Q: A phenylalanine sits in a loop of ribose-5-phosphate isomerase B from Mycoplasmatota, just ahead of a glutamate and two glycines. That enzyme is the target, with this sequence: MNNKTVYITSDHAGYDRKIEIAKELEKEGYKVILEGAKNGTDSVSYSEIGIDFTKKFLKDKNENNLYVALCGSGIGISIALNRFKKIRCARVTSEEEARLAKLHNNANILCFGGRLVTTEDALKMFHIWENTTFEGGRHIKRIETLETVGEK

The starting design is a 72-residue helical minibinder: SLEEEIRNARSNIRNYRSKARVALRRLRKGRRKGDKDSIKWFGKRYRRLVRQAREARRELRRLLRAARRAAQ

Predicted complex (target, then binder):
Amino acid sequence: MNNKTVYITSDHAGYDRKIEIAKELEKEGYKVILEGAKNGTDSVSYSEIGIDFTKKFLKDKNENNLYVALCGSGIGISIALNRFKKIRCARVTSEEEARLAKLHNNANILCFGGRLVTTEDALKMFHIWENTTFEGGRHIKRIETLETVGEK
Amino acid sequence: SLEEEIRNARSNIRNYRSKARVALRRLRKGRRKGDKDSIKWFGKRYRRLVRQAREARRELRRLLRAARRAAQ
Repeated sequence: MNNKTVYITSDHAGYDRKIEIAKELEKEGYKVILEGAKNGTDSVSYSEIGIDFTKKFLKDKNENNLYVALCGSGIGISIALNRFKKIRCARVTSEEEARLAKLHNNANILCFGGRLVTTEDALKMFHIWENTTFEGGRHIKRIETLETVGEK
Repeated sequence: SLEEEIRNARSNIRNYRSKARVALRRLRKGRRKGDKDSIKWFGKRYRRLVRQAREARRELRRLLRAARRAAQ
């Protein structure tokens, strides 16, 4: 039985997809904690959602916890999340991108466009990202360089 | 619930230990290759994961004591 916890946030445009992903992950034995928009119709700012989610991520000392973010296209919320030094949010649209997000970039938040990916594809990408190990090597200095800039 | 917290603590211990074993394998590979960046990164990661496993074990002990008190 899988006991990992997944935090998933979205604005209203990503809400329906967030709920579908959450239900499927719960069937797989994950504990899912929903953040962000409470429905798919009342507008909420992806910028504010992203900042709040970052605060949660930065306070979380449990490295087993997994973080996923959505908006309509995934672009806006990924821009918001990536303002922070410690965030490496990867907006992905394919299994290869999900693999490289972790393998080369040690992405710590996975991001989807809720209107652009199916729930099935999001789950495939999530599992690839979760189960891929950061390669290290030449990528370490690149990550360390990124951590010299951005909000704390 | 207390039962849920106990399950989560047990899961955290397993996951930290598993990740620590992977980090140790990567550290050893870095040492064999003379890859100083990997040695530093995975060495730091290994130590952190071991510490986190230790902390999760302490949390589990705390939760088990609380469960025993609640059953009295």

How do the two meet?

A: Structures and binding effects alike come from computation, so experiments could tell a different story. The binder's first helix runs past the target's N-terminus and its polar loop from K61 to N64, reaching T133. The second helix meets target E63, the loop carrying that phenylalanine, F134, and the helical residues I140 and K141. This design is the first incumbent, the best so far, against which a mutant is judged.

Q: What does W to L at position 41, in the binder's second helix, do?

A: It is expected to hurt badly. W41 rests against target F134, I140 and I143, whereas the leucine mutant cannot be placed reliably on the target. Leucine is hydrophobic too, but probably too small to span that patch.

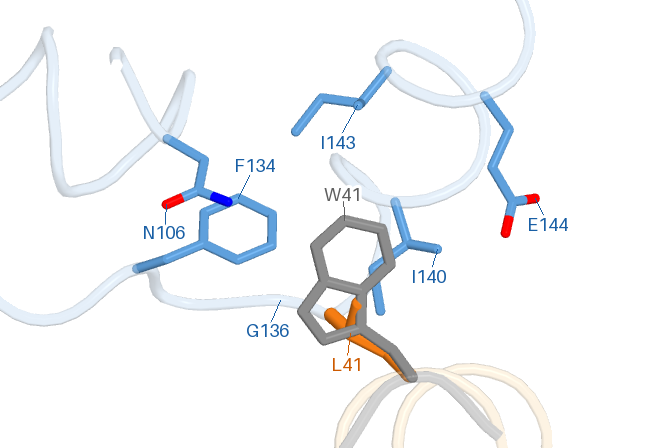
W to L at position 41, overlaid on the incumbent's pose, with the old side chain gray, the new one orange and target residues, including F134, I140 and I143, blue. Only one of the repeated predictions is pictured each time, with dashes for its possible hydrogen bonds; a bond that most other predictions lack is treated as absent in the text.

Q: And W to V at position 41?

A: This is also a far poorer predicted binder, so W41 stays. Again no dependable pose emerges. Valine is shorter still, which fits the idea that the patch needs a broad nonpolar surface.

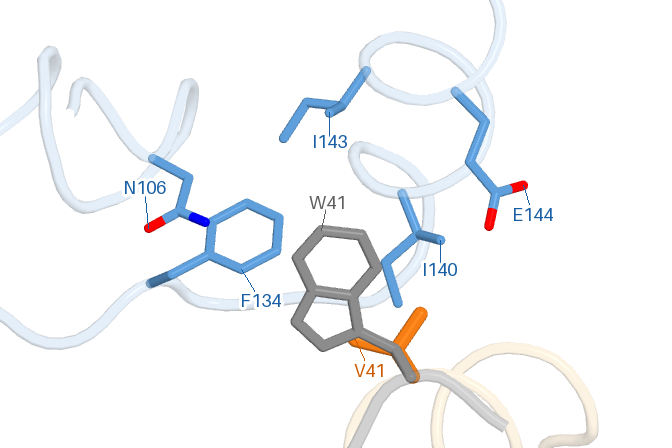
W to V at position 41, overlaid on the incumbent's pose near target F134, I140 and I143.

Q: What about R to N at position 26, in the first helix?

A: Predicted binding is about the same, and the incumbent stands. R26 lies against target T133 and hydrogen-bonds to the F134 backbone, while asparagine only grazes T133. The arginine's contacts seem to contribute little.

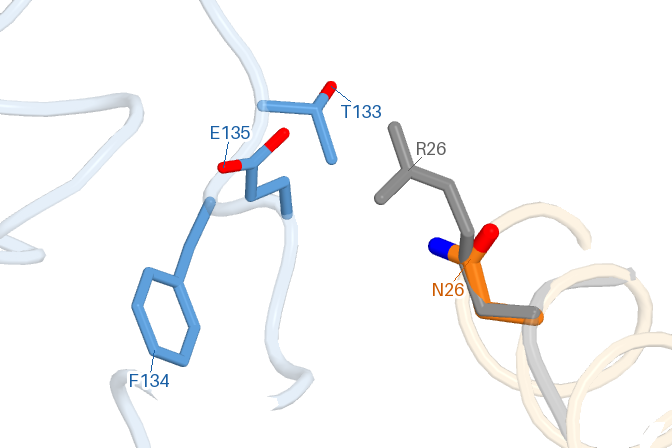
R to N at position 26, beside target T133, F134 and E135.

Q: How does S to V at position 38, in the second helix, fare?

A: The mutation is expected to hurt and is dropped. Serine hydrogen-bonds to the backbone of target G137. Valine has no hydroxyl for that bond, a plausible cause, although the mutant's placement is uncertain.

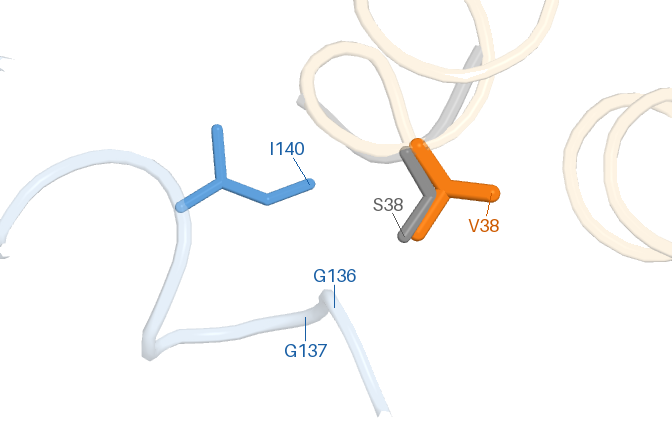
S to V at position 38, near target G136, G137 and I140.

Q: Back in the first helix, what of Y to A at position 16?

A: That gives a poorer predicted binder. Y16 lies against target N62 and N64, hydrogen-bonding to N62 and the E63 backbone. Alanine offers neither ring nor hydroxyl, which may be why this mutant finds no convincing pose.

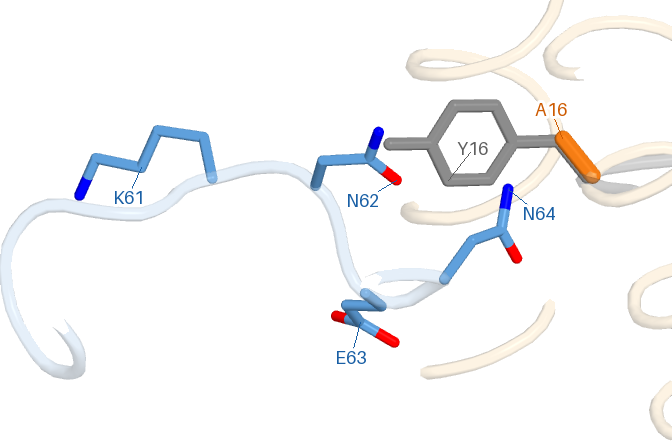
Y to A at position 16, with the target loop from K61 to N64.

Q: And N to I at position 12, one helical turn earlier?

A: It is expected to hurt, leaving the starting design in place. Binder N12 hydrogen-bonds to target N62 and N64. The mutant's contacts cannot be read with confidence, but isoleucine's hydrocarbon side chain cannot pair with amides as asparagine does.

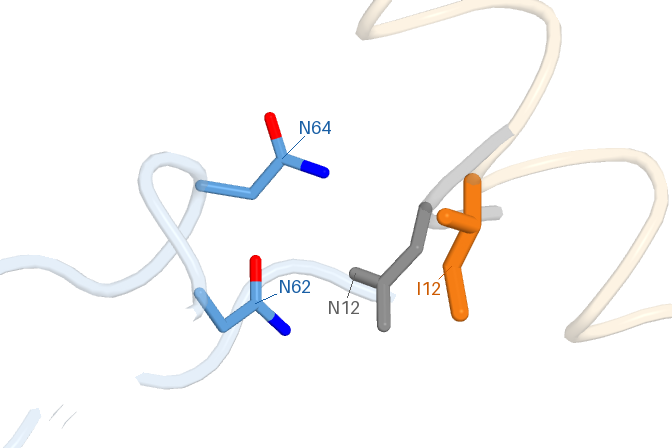
N to I at position 12, facing target N62 and N64.

Q: What happens with N to Q at position 15, on the same helix?

A: This is a far better predicted binder and becomes the incumbent. N15 touches target N64, while glutamine, one methylene longer, reaches target K4 as well. Binder S11 also gains a hydrogen bond to the backbone of target N2. The extra reach may seat the helix against the target's N-terminus, apparently outweighing the loss of binder K19's bond to the target E63 backbone and of W41's contact with target I143.

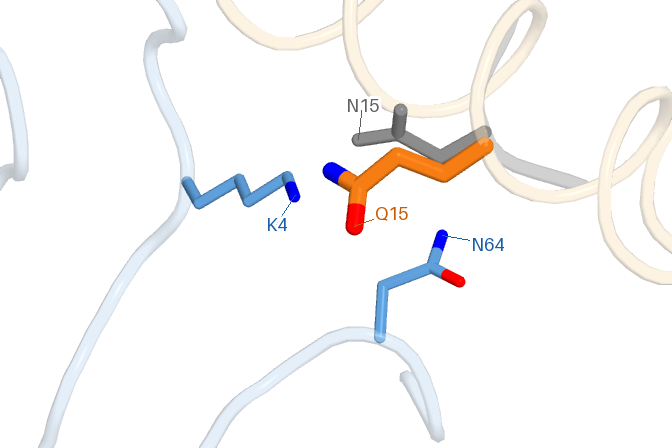
N to Q at position 15, with target K4 and N64.

Q: With Q15 in place, what does Y to H at position 16 do?

A: Histidine is expected to hurt, so tyrosine stays. The smaller ring still lies against target N64, but its hydrogen bond goes to N64 instead of N62. Binder S11 loses its bond to target N2, and binder V22 leaves target T133. New contacts from the second helix to target E63 and I143 seem not to compensate.

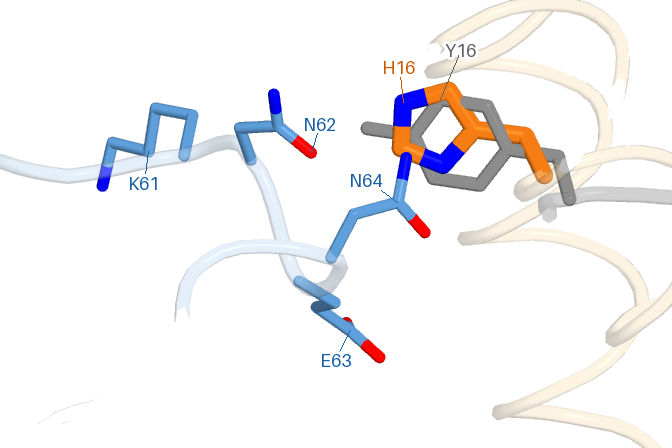
Y to H at position 16, beside target N62, E63 and N64.

Q: How about N to L at position 12?

A: The result is a much poorer predicted binder. Leucine only brushes target N62 and N64, where asparagine hydrogen-bonds to both, and binder R26 loses a bond to the target E135 backbone. Together with the isoleucine mutant, this suggests that position 12 needs polar pairing more than hydrophobic bulk.

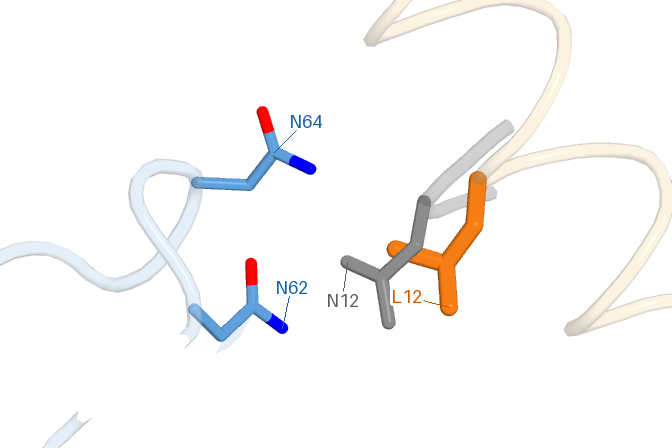
N to L at position 12, opposite target N62 and N64.

Q: Next door, what comes of S to N at position 11?

A: It is expected to hurt, and serine remains. Both side chains sit against target N3, but the hydrogen bond to the target N2 backbone disappears, perhaps because the larger amide fits less well there. Binder V22 also loses touch with target T133, though binder K19 regains its bond to the E63 backbone.

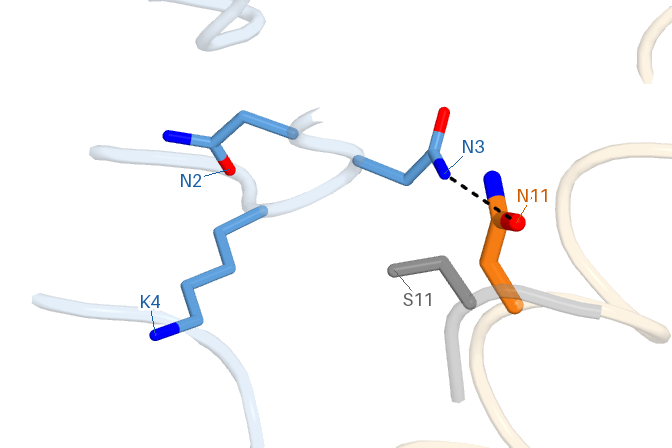
S to N at position 11, near target N2, N3 and K4.

Q: And R to T at position 7, early in the first helix?

A: It makes little difference to predicted binding and is not kept. Either residue merely skims target N3, so the position looks peripheral. Binder R26 loses its bond to the target E135 backbone here too, at no evident cost.

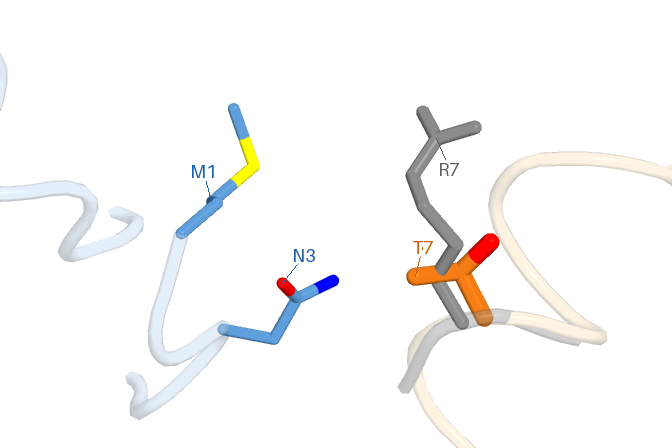
R to T at position 7, with target M1 and N3.

Q: What does Q to N at position 52, in the second helix, bring?

A: It is expected to help, and N52 joins Q15 in the incumbent. Glutamine simply rests against target E63, whereas asparagine hydrogen-bonds to it. The shorter side chain probably puts its amide at a better distance from the glutamate.

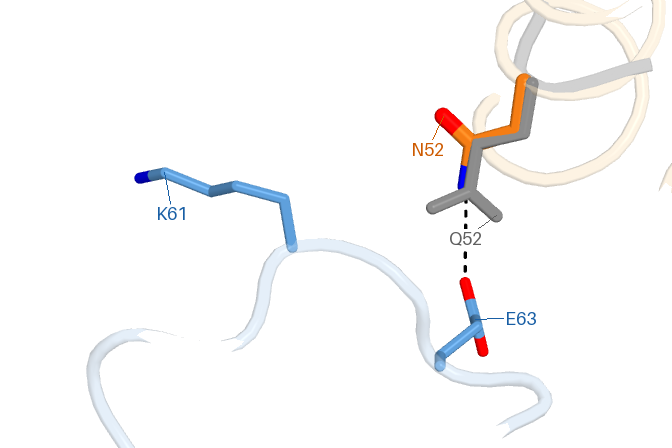
Q to N at position 52, beside target K61 and E63.

Q: How does S to V at position 38 fare on this background?

A: Once more it is a poorer predicted binder, and S38 stays. The hydrogen bond to the target G137 backbone is gone, and valine makes only glancing contact with G137 and I140. It appears to give up a polar anchor for almost no packing.

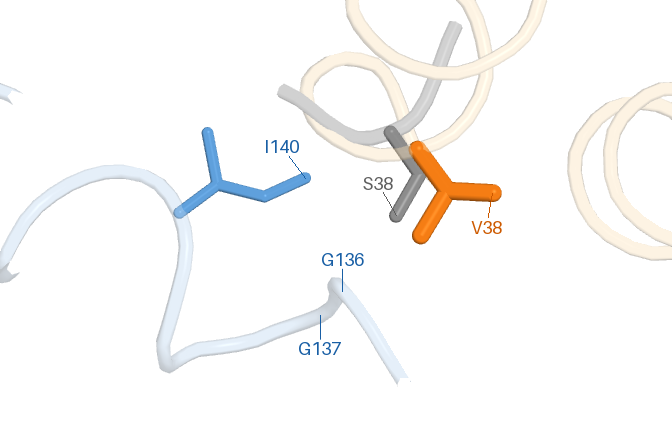
S to V at position 38, alongside target G136, G137 and I140.

Q: What about Y to Q at position 16?

A: Glutamine is expected to hurt greatly and is set aside. Tyrosine here bonds to target N62 and lies against E63 and N64, while glutamine only bonds to N64. Binder N12 also loses its bond to N62, and S11 its bond to target N2, although binder Q15 and K19 gain bonds to the polar loop. Every replacement at position 16 lacks tyrosine's long, hydroxyl-tipped ring, which may be what holds this loop.

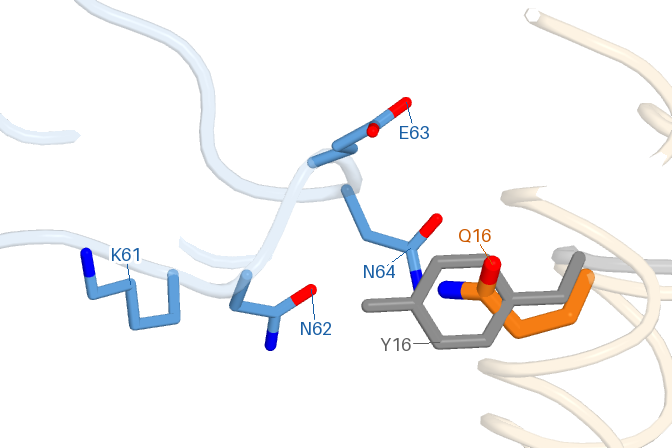
Y to Q at position 16, with target residues K61 to N64.

Q: And D to E at position 37, in the second helix?

A: Predicted binding is essentially unchanged, so aspartate stays. Both acids lie against target I140 and K141 and form a salt bridge with K141. The longer glutamate also comes near the like charge of target E144, which might cancel any benefit from its reach.

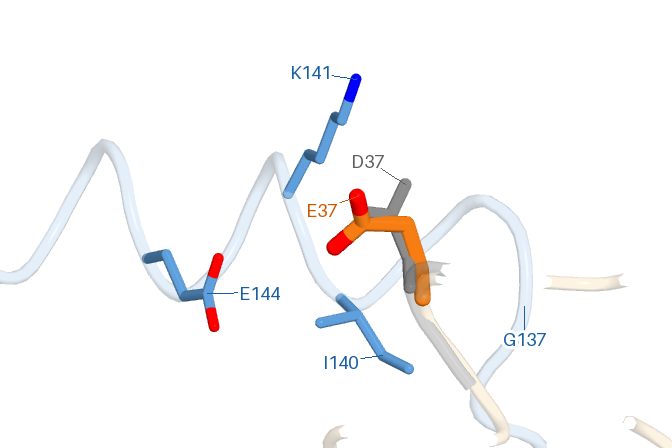
D to E at position 37, near target I140, K141 and E144.

Q: What does R to M at position 26 do?

A: It yields a better predicted binder, which becomes the incumbent. By now arginine makes only faint contact with target T133, F134 and E135. Methionine settles against T133 and E135, and binder F42 gains contact with F134 and E135. Since the short, polar asparagine changes little on the starting design, the gain probably comes from methionine's flexible nonpolar chain more than from removing a charge.

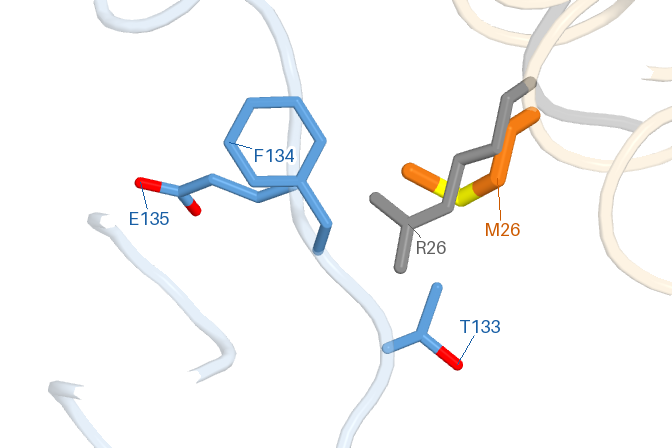
R to M at position 26, with target T133, F134 and E135.

Q: Which design comes out best overall?

A: The one carrying Q15, M26 and N52, a far better predicted binder than the start, with a confidently modelled interface: SLEEEIRNARSNIRQYRSKARVALRMLRKGRRKGDKDSIKWFGKRYRRLVRNAREARRELRRLLRAARRAAQ

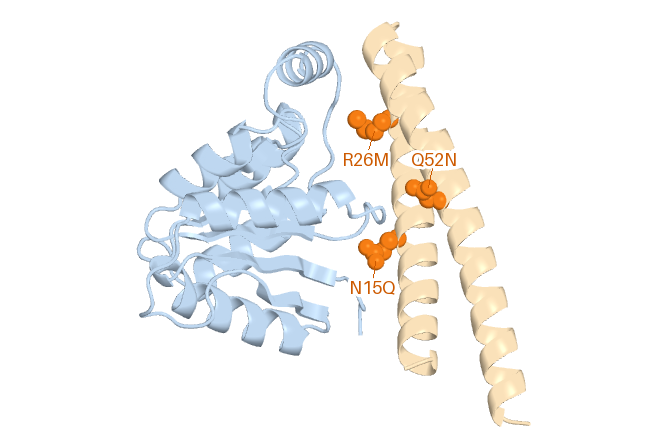
The final complex, with the target pale blue, the binder pale orange and the mutated side chains Q15, M26 and N52 as orange spheres.

Q: So what does this target want from a binder?

A: Around target F134 and I140, the predictions favor broad nonpolar packing: a large aromatic at binder position 41, with F42 and M26 against the loop. Beside these they favor a small hydroxyl at 38 for the target G137 backbone, and accept either acid at 37 opposite target K141.

At the target's N-terminus and polar loop, they favor polar side chains of suitable length: serine at binder position 11, asparagine at 12, glutamine at 15, tyrosine at 16 and asparagine at 52. Salt bridges from binder R45 and R48 to target E63, and from binder E4 to target K31, are present, though no mutant tests them. The predictions argue against shrinking W41 to an aliphatic residue, replacing Y16 with something smaller, enlarging S11 to asparagine, or putting hydrophobic side chains where N12 and S38 make hydrogen bonds.